Mutational analysis of a minibinder against a Paenibacillus aminoglycoside phosphotransferase domain-containing protein

The surface covered by the binder consists mostly of loops and strands in the N-terminal part of the target, an aminoglycoside phosphotransferase domain-containing protein from Paenibacillus. Aliphatic and aromatic side chains lie there alongside polar and charged ones. All structures and binding effects described here are computed, and none is measured.

Target sequence: MERLDEVIWVEKTSFVDELLGQELTVSSIPAGLEADVMKFCSRTDCAVLKIWNKTSNPDVHFQHGLLAALRHRGISVSTSHGWGYTPSRHKVLLTSYDGCPPSTITTQHAKDFADLLLGLHQLSVRELEPALLKTYDFIPYFYPGIEEHQDIRAELLPLVKISELKQNKLIHGDFNLGNILDNQGKYTIIDWTNAQLGDARYDLAWSSFLIHIYNGEMLASAFRNAYLSGSEFDTEKIRRFEAIACLRWLLLLRTADVPRTETTIQRVNDIIIGNKYLNTTLVLV

Starting binder, 63 residues: GEEERRKFEEFFRVLREHSAVMARLEAAGGKDPELIAEAARLKRRIFELAREIHELQLAREAQ

Predicted starting complex, target first:
């Protein structure tokens, strides 16, 4: 069992020392395969320690700095209290405890979450430290392994070319409803692993696609329309990015164990059929 | 591998050295210019080592 008092901190705030000076209760939080998540609570405060396994190599120094910068700029993110290593050489990040994902998503949630994403994309990147302005090659980053999936690749490459992709905004890279925590109506965006300079239209399209297939067209439309009411994006170009986002999920379906039901598959197929930028031969059986 | 392990050993050594310098700086009232300079040098080395460890881990993952 990893112990908070054994962490070797590269950076920490005084909160770490204050927490360690108190009697703590410890519990596990369900987490993905890449990391264990432990919650530490004193009588007055809770914090969350994420401990990545050795096959997952996030840039935790970057995440610590990004969270501080975003919080300073008024973006609703976790407070980062410190980062470092366990004695067994696992990377760790200690943050605030910010609640759990909402169990039921309403139209008002969809609008509020759209406002969170819009607020992120409206952040001026000129005001961020250069070390926080990471850029990656779009296709290798978001479509790893695509060379082994030529049908998806043949659709993706022309679409990315005509989309005139821009890397001029800070994007989340995986803004989905599982990455928004709710603590008595206060929403917090988590999991900044994929944060980078990218195209806000792609970030929107990916989020909209996931809401559509997992929560339905009504909530997806509410989310997208709320976002677009505060932006100047061309709706036809958004449809191109919606096709690009669909191809991301289709690749993930082949390369990972993504959640899906019969309803999920039906909604994906409806999206494929309804988007003129996607070949209907991609429809799932 | 052996290079990653050696980097971690140096990293932990430098972290301990930095902590010792910070303790001496605090005992001296926070104003000793030689201790301030040494702490800064050690802090830069800590960040360099953390970056090198990260890059080694990324190279291992890519294989």

The binder meets this surface with two helices. Helix 1 lies against target residues Ile8, Val10, Tyr85 and Arg89, while helix 2 runs from the target's Val10 and Glu11 to its Asn57, Asp59 and Lys91. Each round mutates the best design so far, called the template.

1. Phe12Tyr adds a hydroxyl to a helix 1 ring that rests against target Ile8. Predicted binding is essentially unchanged, and the starting design remains the template. The tyrosine keeps the Ile8 contact, and its hydroxyl appears to find no partner on the target.

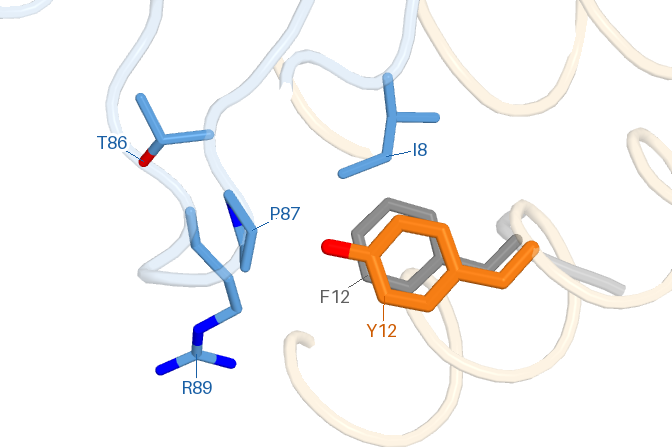
Phe12Tyr near target Ile8, Pro87 and Arg89, with the old side chain in gray, the new one in orange and target residues in blue. The close-ups each come from a single predicted structure, whose polar contacts are dashed; the text follows the consensus of the predictions, so the two can differ.

2. Phe47Tyr makes the same substitution in helix 2, where the phenylalanine touches target Val10, Glu11 and His61. The variant is predicted to bind about as tightly as the template and is not adopted. Tyr47 retains these contacts and adds a hydrogen bond to Glu11, whose value may be offset by the cost of stripping water from both polar groups.

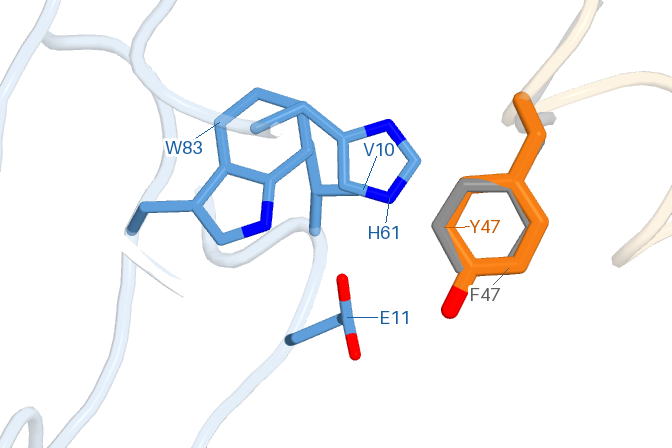
Phe47Tyr with target Val10, Glu11, His61 and Trp83.

3. Gln57Tyr replaces a helix 2 glutamine that lies against target Asn57 and hydrogen-bonds to target Lys91. This design is predicted to bind more weakly, so the glutamine stays. The variant cannot be placed reliably on the target, leaving its contacts unknown. A bulky ring may fit poorly where a flexible amide sat.

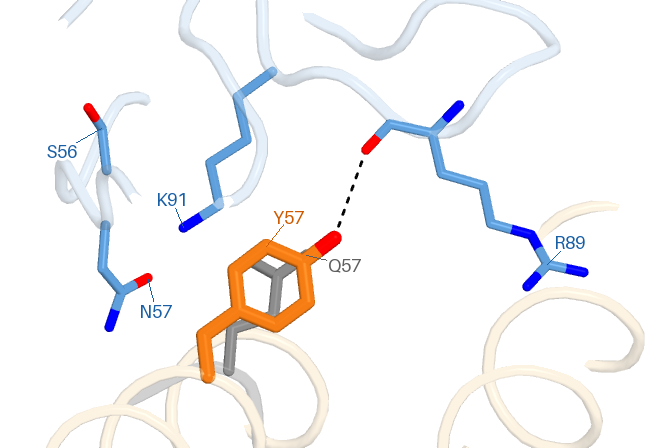
Gln57Tyr with target Ser56, Asn57, Arg89 and Lys91.

4. Arg5Glu/Phe8Trp alters helix 1, where Arg5 touches target Arg89 and Phe8 touches target Tyr85 and Arg89. The double mutant is predicted to bind much more tightly and becomes the template. Glu5 forms a salt bridge with Arg89, and Trp8 keeps the partners of the phenylalanine. Elsewhere, binder Phe47 gains contact with target Trp83, while binder Arg60 loses its hydrogen bond to the backbone of target Lys54. Turning charge repulsion into attraction and enlarging the aromatic surface could both help, but this round does not separate them.

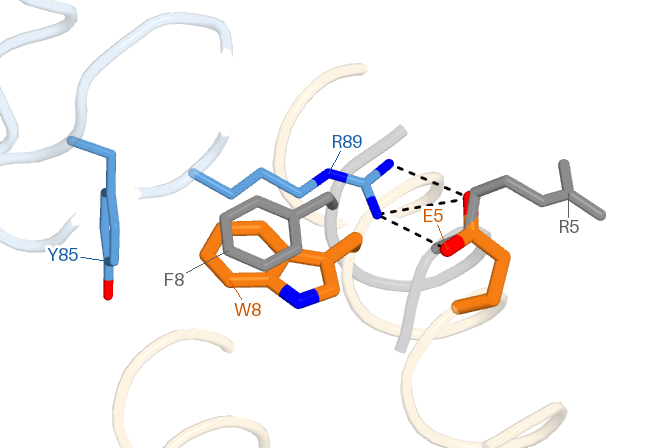
Arg5Glu/Phe8Trp beside target Tyr85 and Arg89.

5. Lys43Glu/His54Thr changes two polar residues of helix 2. Lys43 hydrogen-bonds to the backbone of target Val10, and His54 touches target Asp59 and hydrogen-bonds to target Lys91. Much weaker binding is predicted, and neither mutation is kept. No dependable bound arrangement emerges. Glutamate cannot donate a hydrogen bond as lysine does, and threonine may be too short to reach Lys91, so either or both could be responsible.

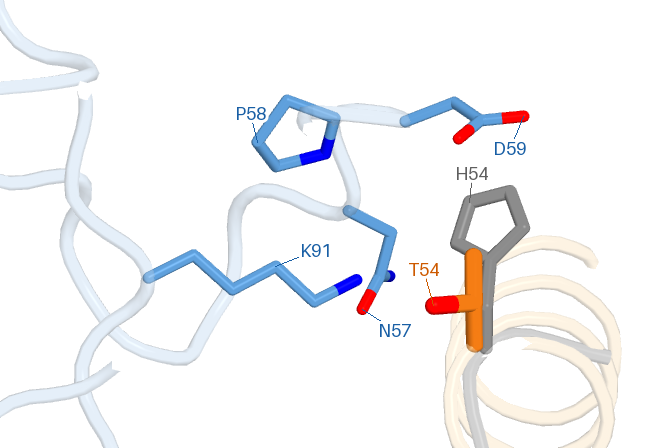
His54Thr near target Asn57, Pro58, Asp59 and Lys91, with the variant superimposed on the earlier design's pose.

6. Phe47Leu removes the ring that now contacts target Val10, Glu11, His61 and Trp83. With leucine, the design is predicted to bind more tightly, and it takes over as the template. Leu47 keeps only Val10 and Glu11 as partners, so the contacts do not explain the gain. Perhaps a smaller aliphatic side chain settles more easily against this strand.

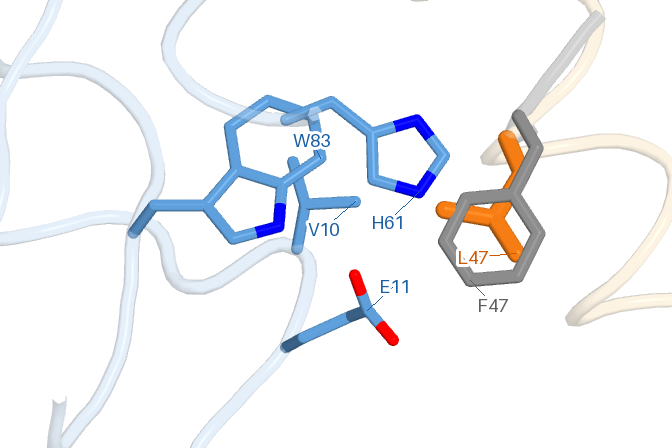
Phe47Leu with target Val10, Glu11, His61 and Trp83.

7. Glu61Pro falls near the binder's C-terminus, where the glutamate hydrogen-bonds to target Asn57. The prediction shows no appreciable change in binding, and the template is retained. Pro61 makes no consistent contact with the target. This suggests that the hydrogen bond contributes little and that the end of helix 2 tolerates proline.

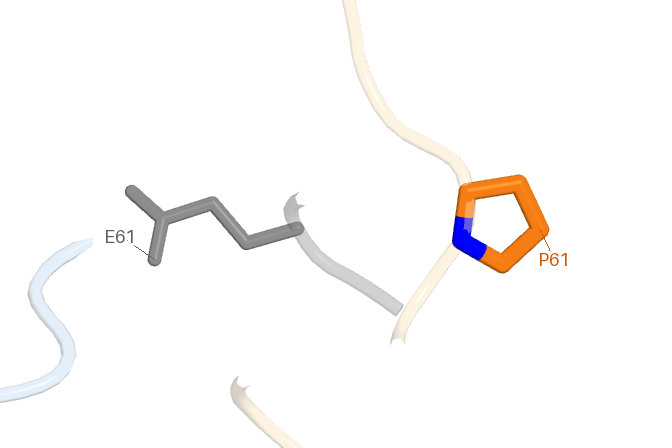
Glu61Pro, with the old binder superimposed on the new pose and no target residue near enough to be drawn.

8. Trp8Val puts a small branched side chain in place of the indole lying against target Tyr85 and Arg89. The variant is predicted to bind much more weakly and is set aside. Val8 reaches only Arg89. Binder Phe12 picks up contacts with Tyr85 and Arg89, but binder His54 loses its hydrogen bond to target Lys91. A broad aromatic face at position 8 therefore seems important for covering the tyrosine and arginine together.

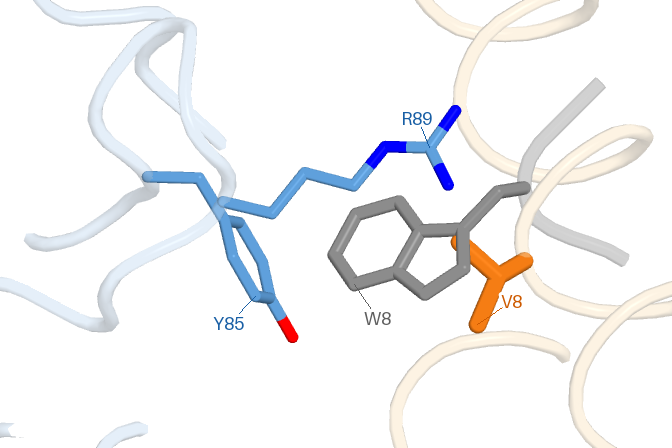
Trp8Val beside target Tyr85 and Arg89.

9. Gln57Glu converts the amide that hydrogen-bonds to target Lys91 into a carboxylate. Binding is predicted to weaken, and the template keeps Gln57. The loss comes even though Glu57 forms a salt bridge with Lys91. The charge may cost more to desolvate than the pairing returns, or it may be repelled by target Asp59 in the same region.

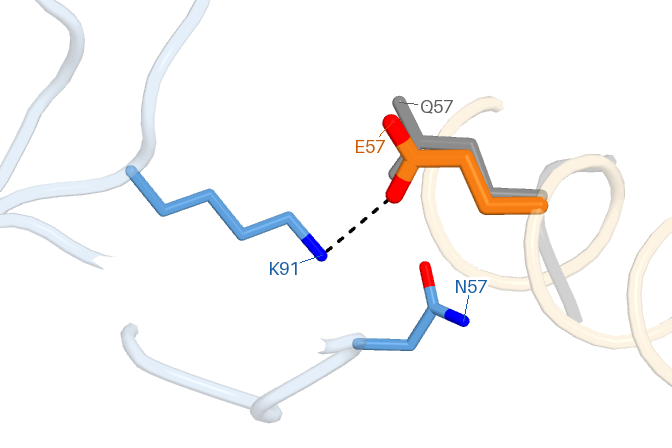
Gln57Glu with target Asn57 and Lys91.

10. Phe12Leu/Glu61Asp shortens a side chain on each helix, the first touching target Ile8 and the second hydrogen-bonding to target Asn57. The design is predicted to bind about as tightly as before, leaving the template unchanged. Leu12 and Asp61 each preserve the earlier interaction, in keeping with the tolerance seen in rounds 1 and 7.

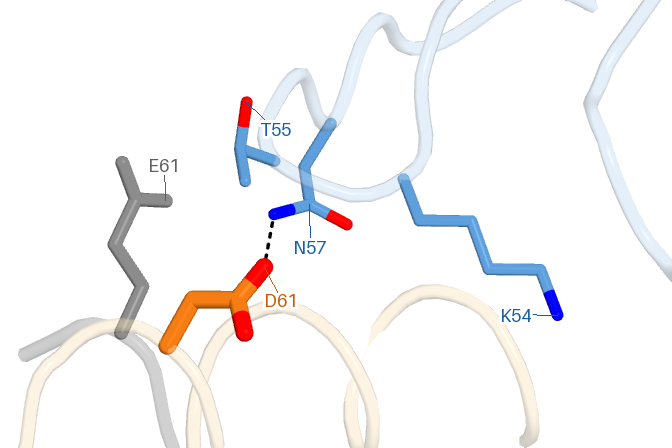
Glu61Asp near target Lys54, Thr55 and Asn57.

11. Ile46Trp/Leu47Tyr enlarges adjacent residues of helix 2. Ile46 only grazes target Val10, whereas Leu47 sits against both Val10 and Glu11. The resulting design is predicted to bind much more weakly and is not carried forward. Its position on the target is too uncertain to assign contacts. Neighbouring large rings may crowd the strand, although this round cannot apportion the loss between them.

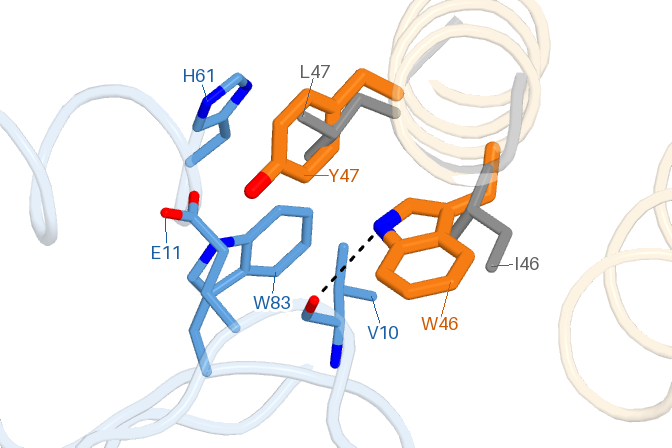
Ile46Trp/Leu47Tyr with target Val10, Glu11, His61 and Trp83.

12. Gln57Pro exchanges the glutamine bonded to target Lys91 for a residue without a backbone amide hydrogen. Predicted binding is much weaker, and the template stands. Pro57 has no persistent target contact, although binder His54 now touches target Asn57 and hydrogen-bonds to it. Besides removing the glutamine's bond, proline probably distorts helix 2, since this position lies further from the end than position 61.

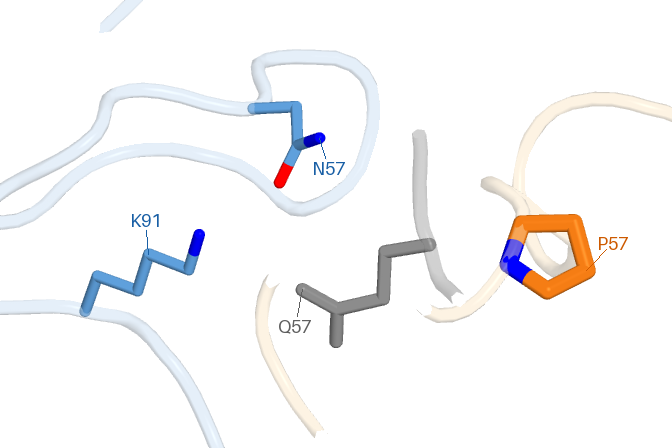
Gln57Pro with target Asn57 and Lys91.

13. Leu15Lys introduces a charge in helix 1, where leucine contacts target Ile8. The mutant is predicted to bind much more weakly, so the template is unchanged. Lys15 still touches Ile8, but the binder shifts. Its Phe11 leaves target Val10 and Tyr85 for Ile8, and its Phe12 leaves Ile8 for target Pro87 and Arg89. A charged group beside this hydrophobic patch plausibly favors a different, less effective placement of the helix.

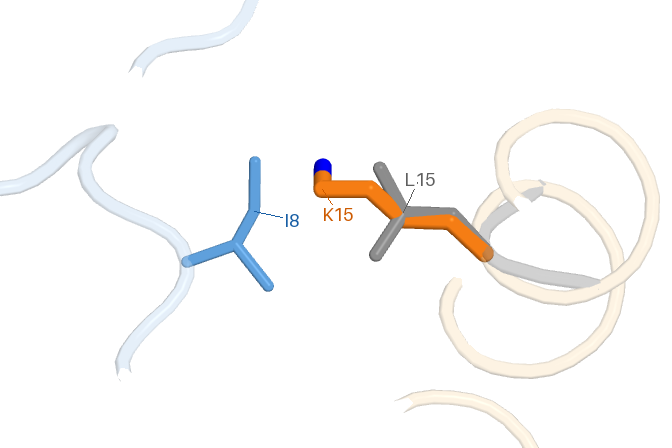
Leu15Lys beside target Ile8, with the old binder superimposed on the new pose.

14. Leu47Tyr, now made alone, replaces the leucine touching target Val10 and Glu11. Weaker binding is predicted, and Leu47 is retained. Tyr47 keeps these partners, reaches target His61 and hydrogen-bonds to Glu11, while binder Phe12 gains contact with target Arg89. The added contacts do not account for the loss, but it agrees with rounds 2 and 6, where tyrosine matches phenylalanine and leucine surpasses it. The larger loss in round 11 suggests that Ile46Trp carries an additional penalty there.

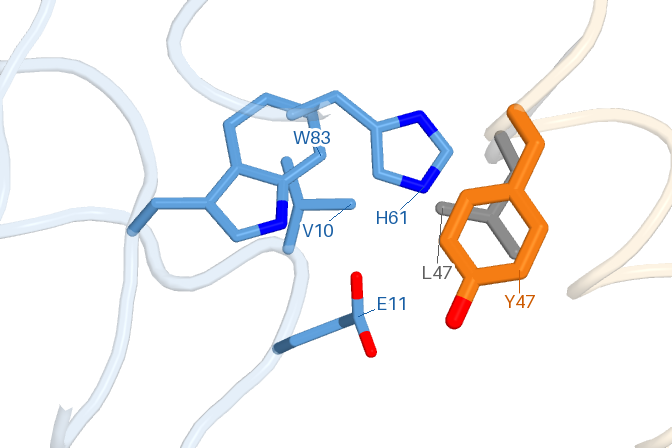
Leu47Tyr with target Val10, Glu11, His61 and Trp83.

15. Leu15His places an imidazole where the leucine meets target Ile8. The variant is predicted to bind more tightly and becomes the template. His15 preserves the Ile8 contact and adds a hydrogen bond to the backbone of target Trp9. Binder Phe11 also gains contact with Ile8, and binder Ile46 and Ala50 settle against target Val10. Unlike lysine, histidine is mostly uncharged at neutral pH, which may let it bond to the backbone without disturbing the hydrophobic patch.

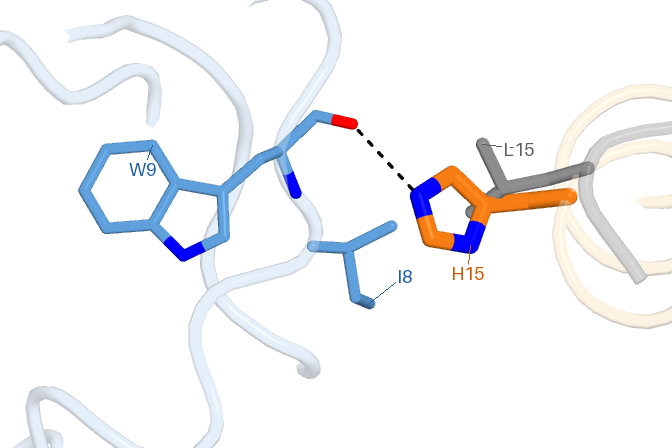
Leu15His beside target Ile8 and Trp9.

The best design overall carries Arg5Glu/Phe8Trp/Leu15His/Phe47Leu. It is predicted to bind much more tightly than the starting design, and its interface is modelled with confidence.

Final binder: GEEEERKWEEFFRVHREHSAVMARLEAAGGKDPELIAEAARLKRRILELAREIHELQLAREAQ

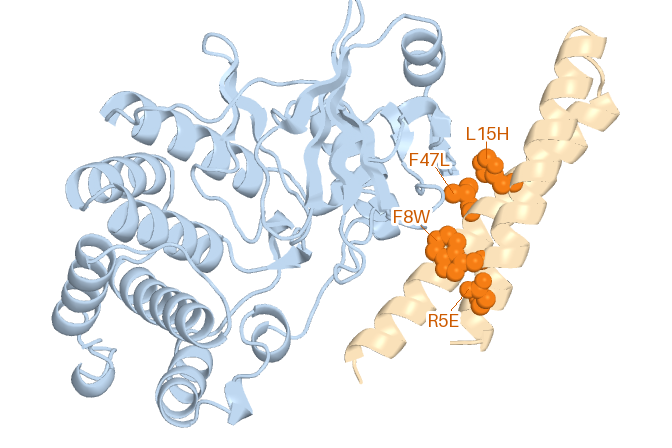
The final complex, with the target in pale blue, the binder in pale orange and the side chains that differ from the start as orange spheres.

On helix 1, the predictions favor a large aromatic residue at position 8 against target Tyr85 and Arg89. Glutamate at position 5 pairs with that arginine, though its separate contribution is untested. At position 15 they favor histidine, which touches target Ile8 while bonding to the Trp9 backbone. Binder Phe11, never varied, covers target Ile8, Val10 and Tyr85.

On helix 2, the predictions favor leucine over an aromatic ring at position 47, with Ile46 and Ala50 completing the nonpolar surface against target Val10. Neutral glutamine at position 57 is the preferred partner for target Lys91. Binder Lys43 and His54, tested only together, are best kept for their hydrogen bonds. Binder positions 12 and 61 accept the substitutions tried.

The predictions argue against a small residue at binder position 8, lysine at 15, paired bulky rings at 46 and 47, and tyrosine, glutamate or proline at 57. On this surface, an added hydrogen bond or salt bridge does not by itself ensure tighter predicted binding.